The binder covers a mostly helical face of a DUF4810 domain-containing protein from an uncultured Duncaniella species. Aromatic and aliphatic side chains line this surface, with a proline- and glycine-bearing loop at its center and charged residues around the rim.

Target sequence: MKHLTTKIVAVSCLVFLTASCMPTTKTLYSWGDYEKASYEYTKDPSDKNTQKLHKCFDQMESKQKGTRKTVPPGICAEKAYLLVKQGKTDEALAMLDKEIKLYPESKPFIEKIKKQITQ

Starting 84-residue minibinder: GIEEEISYLKKLIEKLKKEAKEDGSWFEDINLEEFIEALEKNPEIAEDFVKMIKKNESPPAAIKNYIPLFILFVREEEEKKKKQ

All structures and binding effects here are computed, not measured. Each step is compared with the parent sequence, the best design up to that point. Replaced residues belong to the binder, and the partners they touch belong to the target.

## Step 1: positions 29 and 80

D29W/K80T replaces a loop aspartate that grazes target K43 and a helix 4 lysine that hydrogen-bonds to the backbone of Q116 and Q119. When the pair is introduced, predicted binding is essentially unchanged, and the parent sequence stays. W29 rests on Y39, but binder W26 loses that same partner, and T80 only brushes Q119. The lysine's hydrogen bonds appear dispensable.

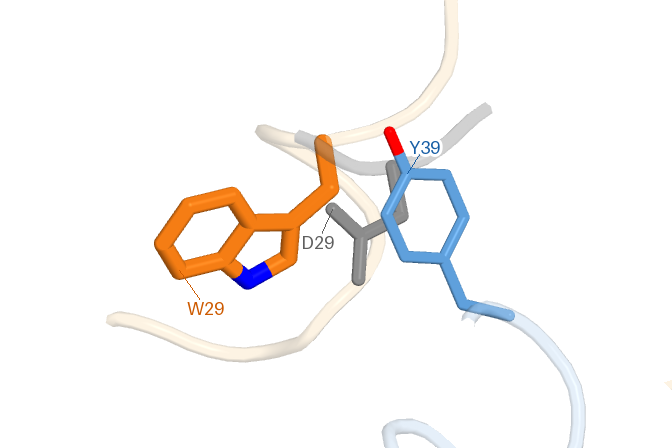
D29W beside target Y39, with the old side chain gray, the new one orange and target residues blue. The close-ups each come from a single predicted structure, whose polar contacts are dashed; the text counts only contacts that most of the models share.

## Step 2: positions 49, 52 and 66

F49S/M52T/Y66G shrinks three side chains. In helix 3, F49 lies against target F109, and M52 against E105, S106 and F109. In helix 4, Y66 covers P73 and G74 and hydrogen-bonds to E99. When these replacements are applied, contact with the target should weaken sharply, and they are dropped. No reliable bound arrangement emerges, probably because so much buried surface disappears at once.

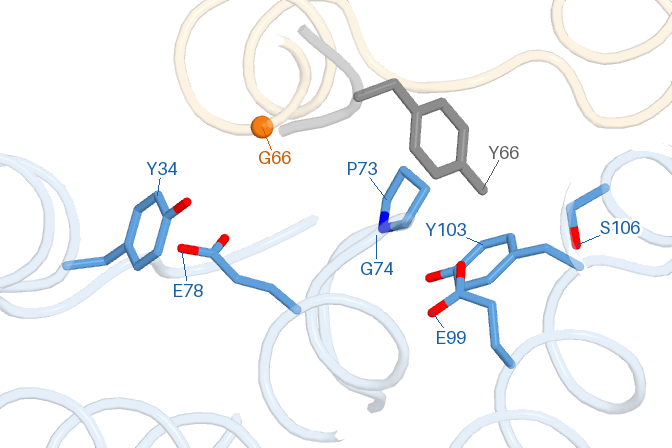
Y66G laid onto the parent pose near target P73, G74 and E99.

## Step 3: positions 57 and 72

E57K/L72E alters a loop glutamate that touches target L28 and pairs with R68, and a helix 4 leucine resting on Y81. The modeled complex suggests that binding does not change, so the parent sequence stands. K57 hydrogen-bonds to R68 through backbone, while E72 stays on Y81 and forms a salt bridge with K85. One ion pair may compensate for another.

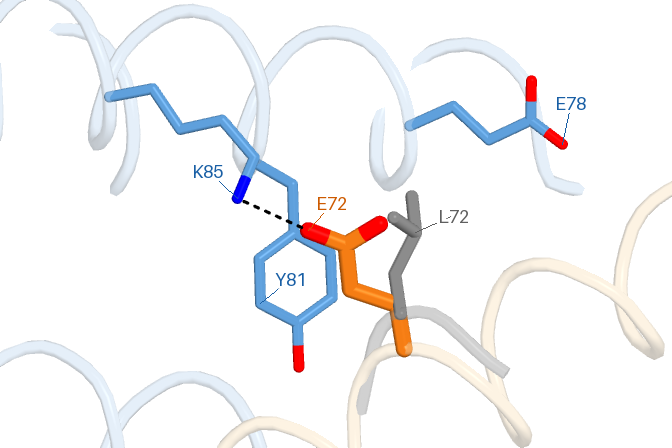
L72E with target E78, Y81 and K85.

## Step 4: positions 64 and 76

K64R/E76V changes two helix 4 residues, a lysine paired with target E35 and a glutamate lying against Q116. Following these replacements, the predicted complex is much less stable, and neither is kept. The binder shifts: R64 merely grazes W31, V76 still meets Q116, and binder M52 leaves F109. The contacts do not reveal which replacement causes the movement.

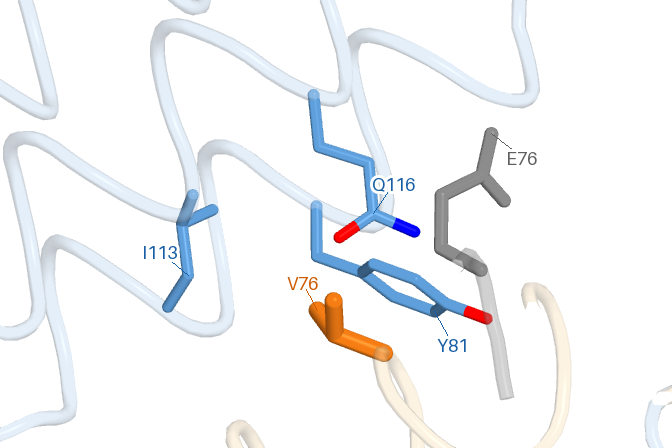
E76V with target Y81, I113 and Q116.

## Step 5: positions 57, 65 and 76

E57R/N65Y/E76S revisits the partners of target R68 and Q116. It also replaces N65 in helix 4, which nestles among W31, Y34, P73, G74 and I75 and hydrogen-bonds to the P73 backbone. Afterward, the binder likely binds as before, and the parent sequence is retained. Y65 lies against Y29, W31 and P73, while S76 makes only faint contact. The new aromatic packing may offset the repulsion between R57 and target R68.

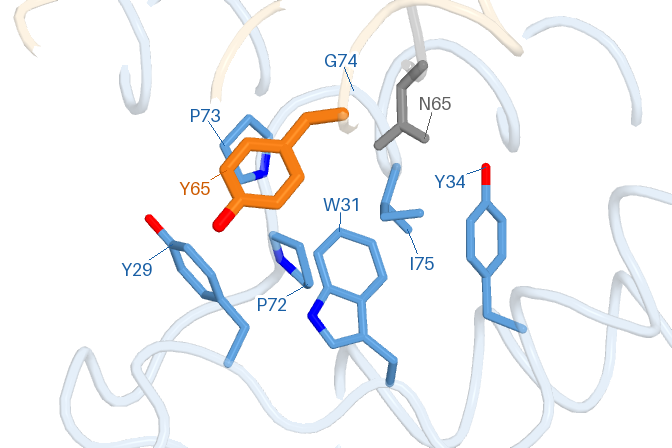
N65Y among target Y29, W31, Y34 and P73.

## Step 6: positions 48, 57 and 66

D48N/E57D/Y66V neutralizes a helix 3 aspartate that touches target P108 and F109 and pairs with K112. It also shortens the partner of R68 and replaces the ring over P73 and G74. With this set introduced, predicted binding is greatly weakened, and the variant is discarded. It has no dependable pose. Valine, branched close to the backbone, may fill the ring's space poorly, although the lost charge at 48 could also matter.

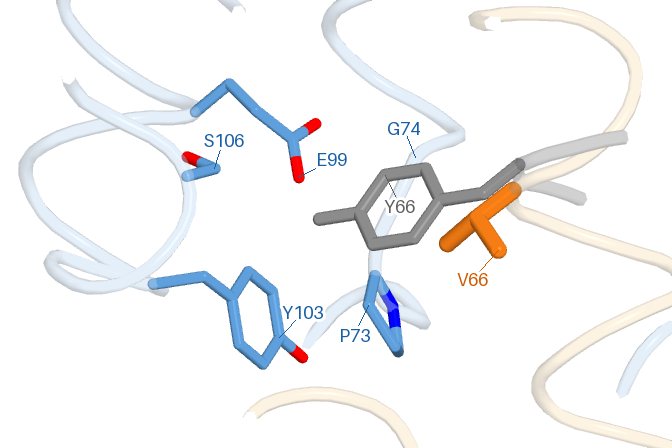
Y66V with target P73, G74, E99 and Y103.

## Step 7: positions 56 and 73

N56S/F73I shortens a loop asparagine hydrogen-bonded to target E105 and replaces a helix 4 ring touching F109, K112, I113 and Q116. When both are applied, contact with the target should persist about unchanged, leaving the parent sequence in place. S56 scarcely reaches E105, but I73 keeps I113, Q116 and the backbone hydrogen bond to Q116. A smaller hydrophobic group seems adequate at 73.

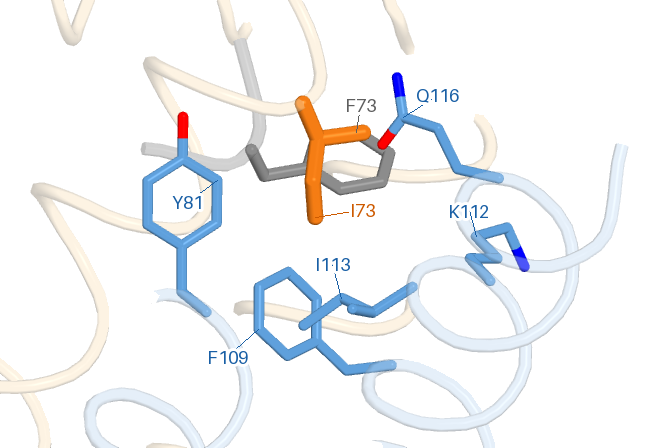
F73I with target F109, K112, I113 and Q116.

## Step 8: positions 62, 64 and 77

A62Q/K64F/E77W puts bulkier residues along helix 4, where A62 grazes target P73, K64 pairs with E35, and E77 hydrogen-bonds to Q116. The model suggests that this loosens binding, and the set is rejected. Q62 reaches Y29, but F64 finds no lasting partner and W77 hardly meets Q116. Two polar interactions are apparently traded for rings left with little to bury against.

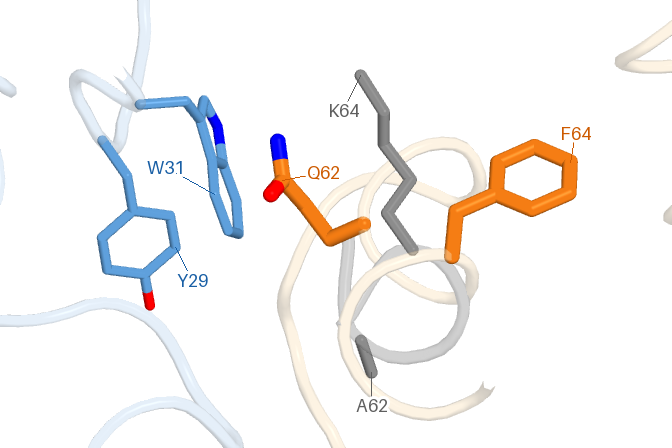
A62Q/K64F near target Y29 and W31, with the old binder laid onto the new pose.

## Step 9: positions 77 and 80

E77Q/K80L changes the far end of helix 4, where E77 hydrogen-bonds to target Q116 and K80 to the backbone of Q116 and Q119. Following the change, the computed complex is about equally stable, and the parent sequence continues. Q77 preserves the hydrogen bond, while L80 makes only glancing contact. Neither charge seems necessary.

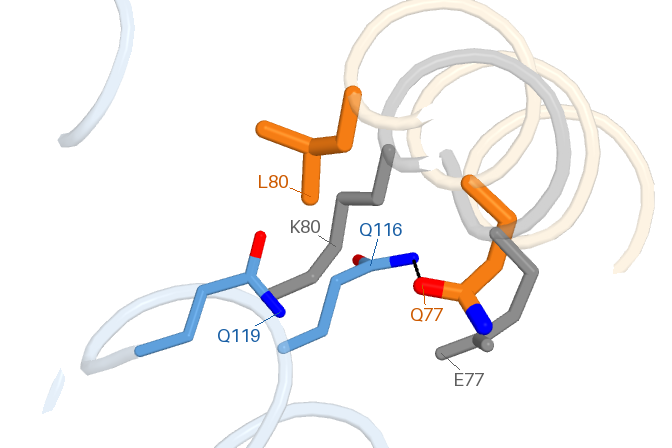
E77Q/K80L beside target Q116 and Q119.

## Step 10: positions 66 and 76

Y66R/E76S replaces the tyrosine touching target P73, G74 and E99, and the glutamate against Q116. After these replacements, the binder likely binds far more loosely, and they are set aside. The model settles on no convincing pose. Because E76S is tolerated in step 5, suspicion falls on arginine, whose long, flexible chain may fit poorly despite the acidic E99 nearby.

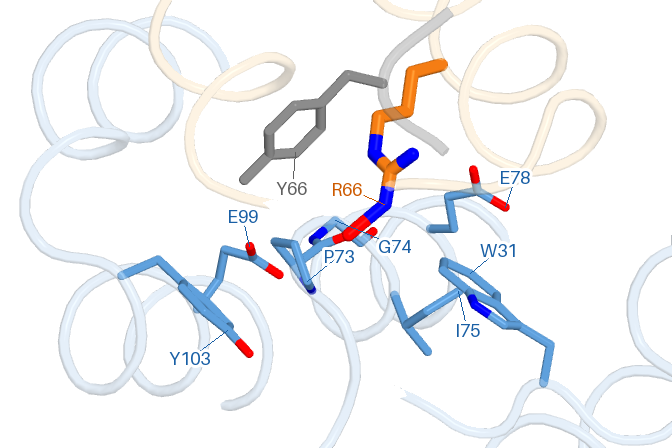
Y66R with target P73, G74, E78 and E99.

## Step 11: positions 64 and 66

K64R/Y66H replaces the lysine paired with target E35 and the tyrosine over P73, G74 and E99. When the pair is introduced, predicted binding is improved, and this becomes the parent sequence. R64 hydrogen-bonds to S38, and H66 sits against G74 and F109. A compact ring may seat more snugly between the target's loop and helix. K64R also appears in the unfavorable step 4, so its effect may depend on its companion, and neither replacement earns sole credit.

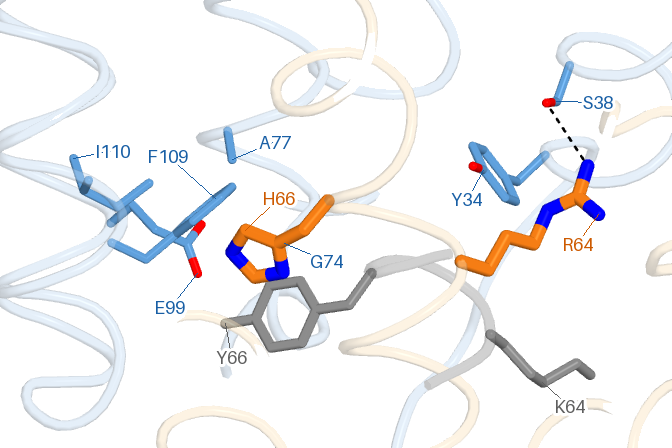
K64R/Y66H with target S38, G74, E99 and F109.

## Step 12: positions 66 and 73

H66I/F73K removes the histidine against target G74 and F109 and the phenylalanine now resting on I113 and Q116. Once it is applied, contact with the target should weaken severely, so the parent sequence stays. No trustworthy pose remains. Position 66 again lacks an aromatic ring, and lysine brings charge to a spot where hydrophobic residues are accepted. Either could be responsible.

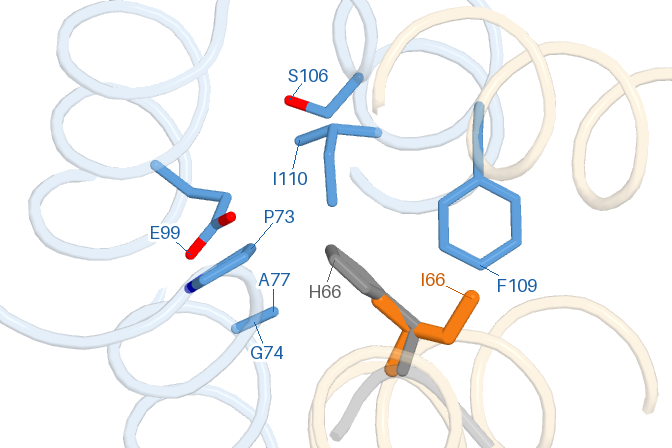
H66I laid onto the parent pose near target G74, A77 and F109.

## Step 13: positions 49 and 61

F49L/A61I replaces the ring on target F109 and a small helix 4 residue tucked against W31 and P73. The modeled complex suggests much looser binding, and the pair is not kept. The binder moves, L49 has no consistent partner, and I61 meets Y29 and P73. Binder D48 also leaves P108 and F109. Leucine may fall short of F109, or isoleucine may wedge the surfaces apart.

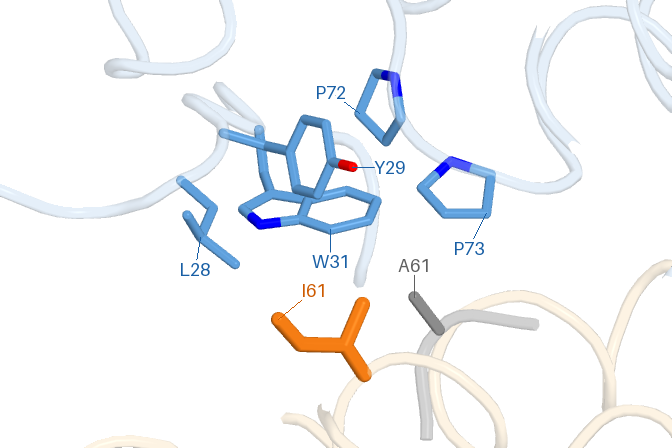
A61I with target Y29, W31 and P73.

## Step 14: positions 26, 52 and 72

W26Y/M52L/L72E alters a loop tryptophan on target E35, the methionine spanning E105, S106 and F109, and the leucine now touching both Y81 and V84. Following these replacements, the predicted complex is less stable, and the parent sequence holds. Y26 touches E35, K36 and Y39, and E72 pairs with K85. However, L52 loses F109 and E72 loses V84, and that missing hydrophobic packing may outweigh the gains.

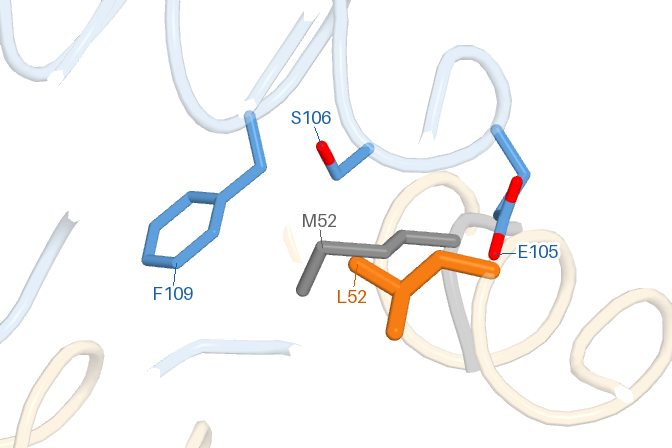
M52L with target E105, S106 and F109.

## Step 15: positions 56, 64 and 66

N56G/R64K/H66Y removes the asparagine touching target P73 and E105. It also restores the starting residues in place of R64, bonded to S38, and H66, against G74 and F109. Afterward, the binder likely binds much more loosely, and the variant is dropped. The pose shifts, with G56 barely at E105, K64 against V15, and Y66 back on P73 and G74. Undoing step 11 plausibly costs binding, and glycine may add harm by making the loop floppier.

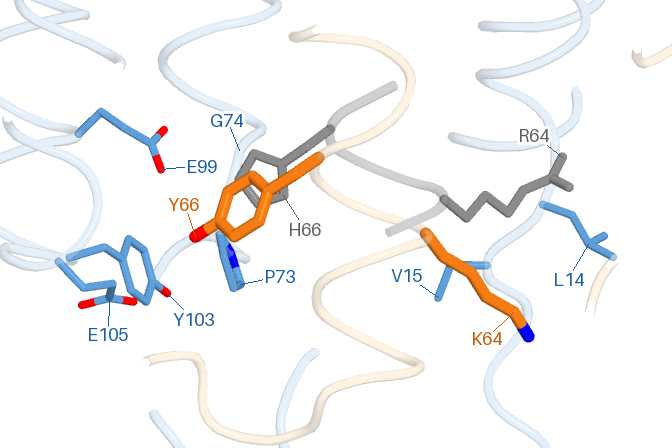
R64K/H66Y with target V15, P73 and G74, the old binder laid onto the new pose.

## Step 16: positions 56, 76 and 77

N56D/E76S/E77F replaces the asparagine hydrogen-bonded to target E105 and both glutamates that meet Q116. When the set is introduced, predicted binding is weakened, and the parent sequence remains. In a shifted pose, D56 has no stable contact, S76 and F77 only skim the target, and binder E57 loses its salt bridge to R68. Aspartate cannot donate the asparagine's hydrogen bond and may be repelled by E105.

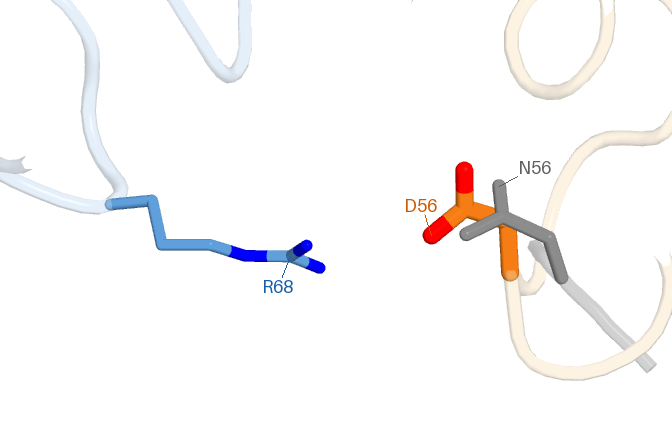
N56D near target R68, with the old binder laid onto the new pose.

## Step 17: positions 22, 26 and 58

E22D/W26Y/S58H changes three loop residues. E22 has no regular target partner, W26 rests on E35, and S58 touches Y29. When these are applied, contact with the target should strengthen, and all three pass into the new parent sequence. H58 lies against both L28 and Y29, while D22 and Y26 make no persistent contact. Elsewhere, binder I45 gains I113 and R64 gains a hydrogen bond to Y34. The histidine's broader coverage is a plausible cause, though it is not tested alone.

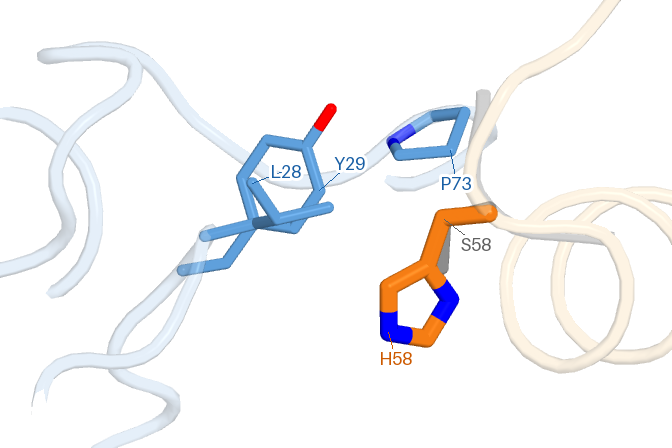
S58H with target L28, Y29 and P73.

## Step 18: positions 45 and 49

I45L/F49L changes two helix 3 residues, with I45 touching target F109, K112 and I113 and F49 lying on F109. The model suggests that this loosens binding greatly, and the pair is rejected. L45 loses I113, and L49 again fails to hold a contact. Together with steps 2 and 13, this points to a need for the ring at 49, although it is never replaced alone.

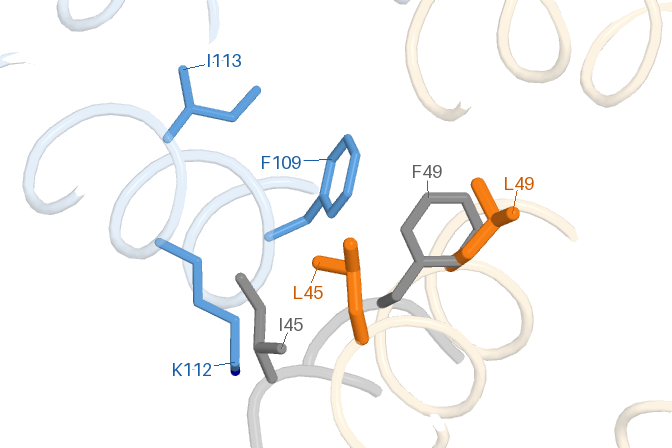
I45L/F49L with target F109, K112 and I113.

## Step 19: positions 31 and 72

N31S/L72E replaces a loop asparagine with no lasting target contact and the leucine on Y81 and V84. Following the change, the computed complex is less stable, and the parent sequence is retained. S31 stays out of contact, E72 keeps only Y81, and binder R64 loses both hydrogen bonds. L72E is the likelier cause. Its tolerance in step 3 may reflect that the leucine there does not yet cover V84.

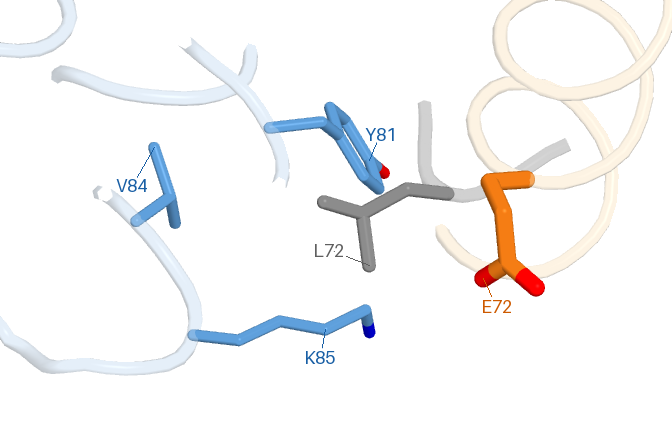
L72E with target Y81, V84 and K85.

## The resulting design

The best design comes from step 17 and carries E22D/W26Y/S58H/K64R/Y66H. It is predicted to bind far better than the start, and its modeled interface is confident.

Final sequence: GIEEEISYLKKLIEKLKKEAKDDGSYFEDINLEEFIEALEKNPEIAEDFVKMIKKNEHPPAAIRNHIPLFILFVREEEEKKKKQ

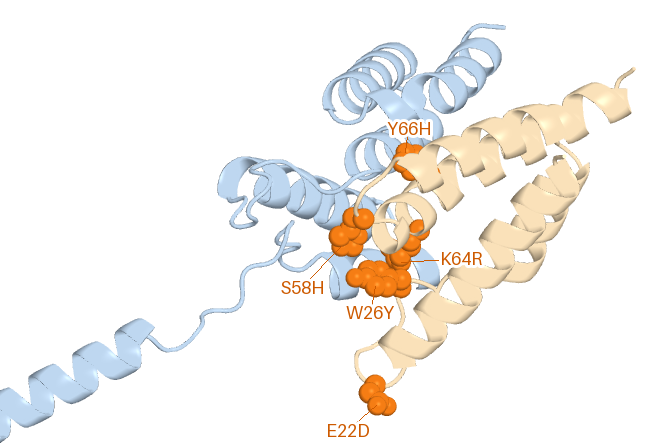
The whole final complex, with the target pale blue, the binder pale orange and side chains that differ from the start as orange spheres.

The predictions favor a hydrophobic center around target F109 and I113, supplied by binder I45, F49, M52, L69, F70 and F73. Phenylalanine is preferred at 49, whereas 73 also accepts isoleucine. Binder L69 and L72 cover target Y81, and leucine appears preferable to glutamate at 72 once V84 is within reach.

Beside the target's P73 and G74, the models favor an aromatic ring at binder position 66. In the final design, histidine there touches G74, A77 and F109 and hydrogen-bonds to E99. Nearby, they favor a small residue at 61, histidine at 58 over target L28 and Y29, and arginine at 64 bonding to Y34 and S38. Binder D48 pairs with target K112, and N56 bonds to E105, though serine is tolerated at 56. Binder positions 57 and 80 appear more forgiving.

These preferences all come from combined replacements, so each is an inference. The predictions argue most consistently against losing the ring at 49 or 66. More tentatively, they disfavor glycine or aspartate at 56, lysine at 73, and large aromatic residues at 64 and 77, where the target offers polar partners.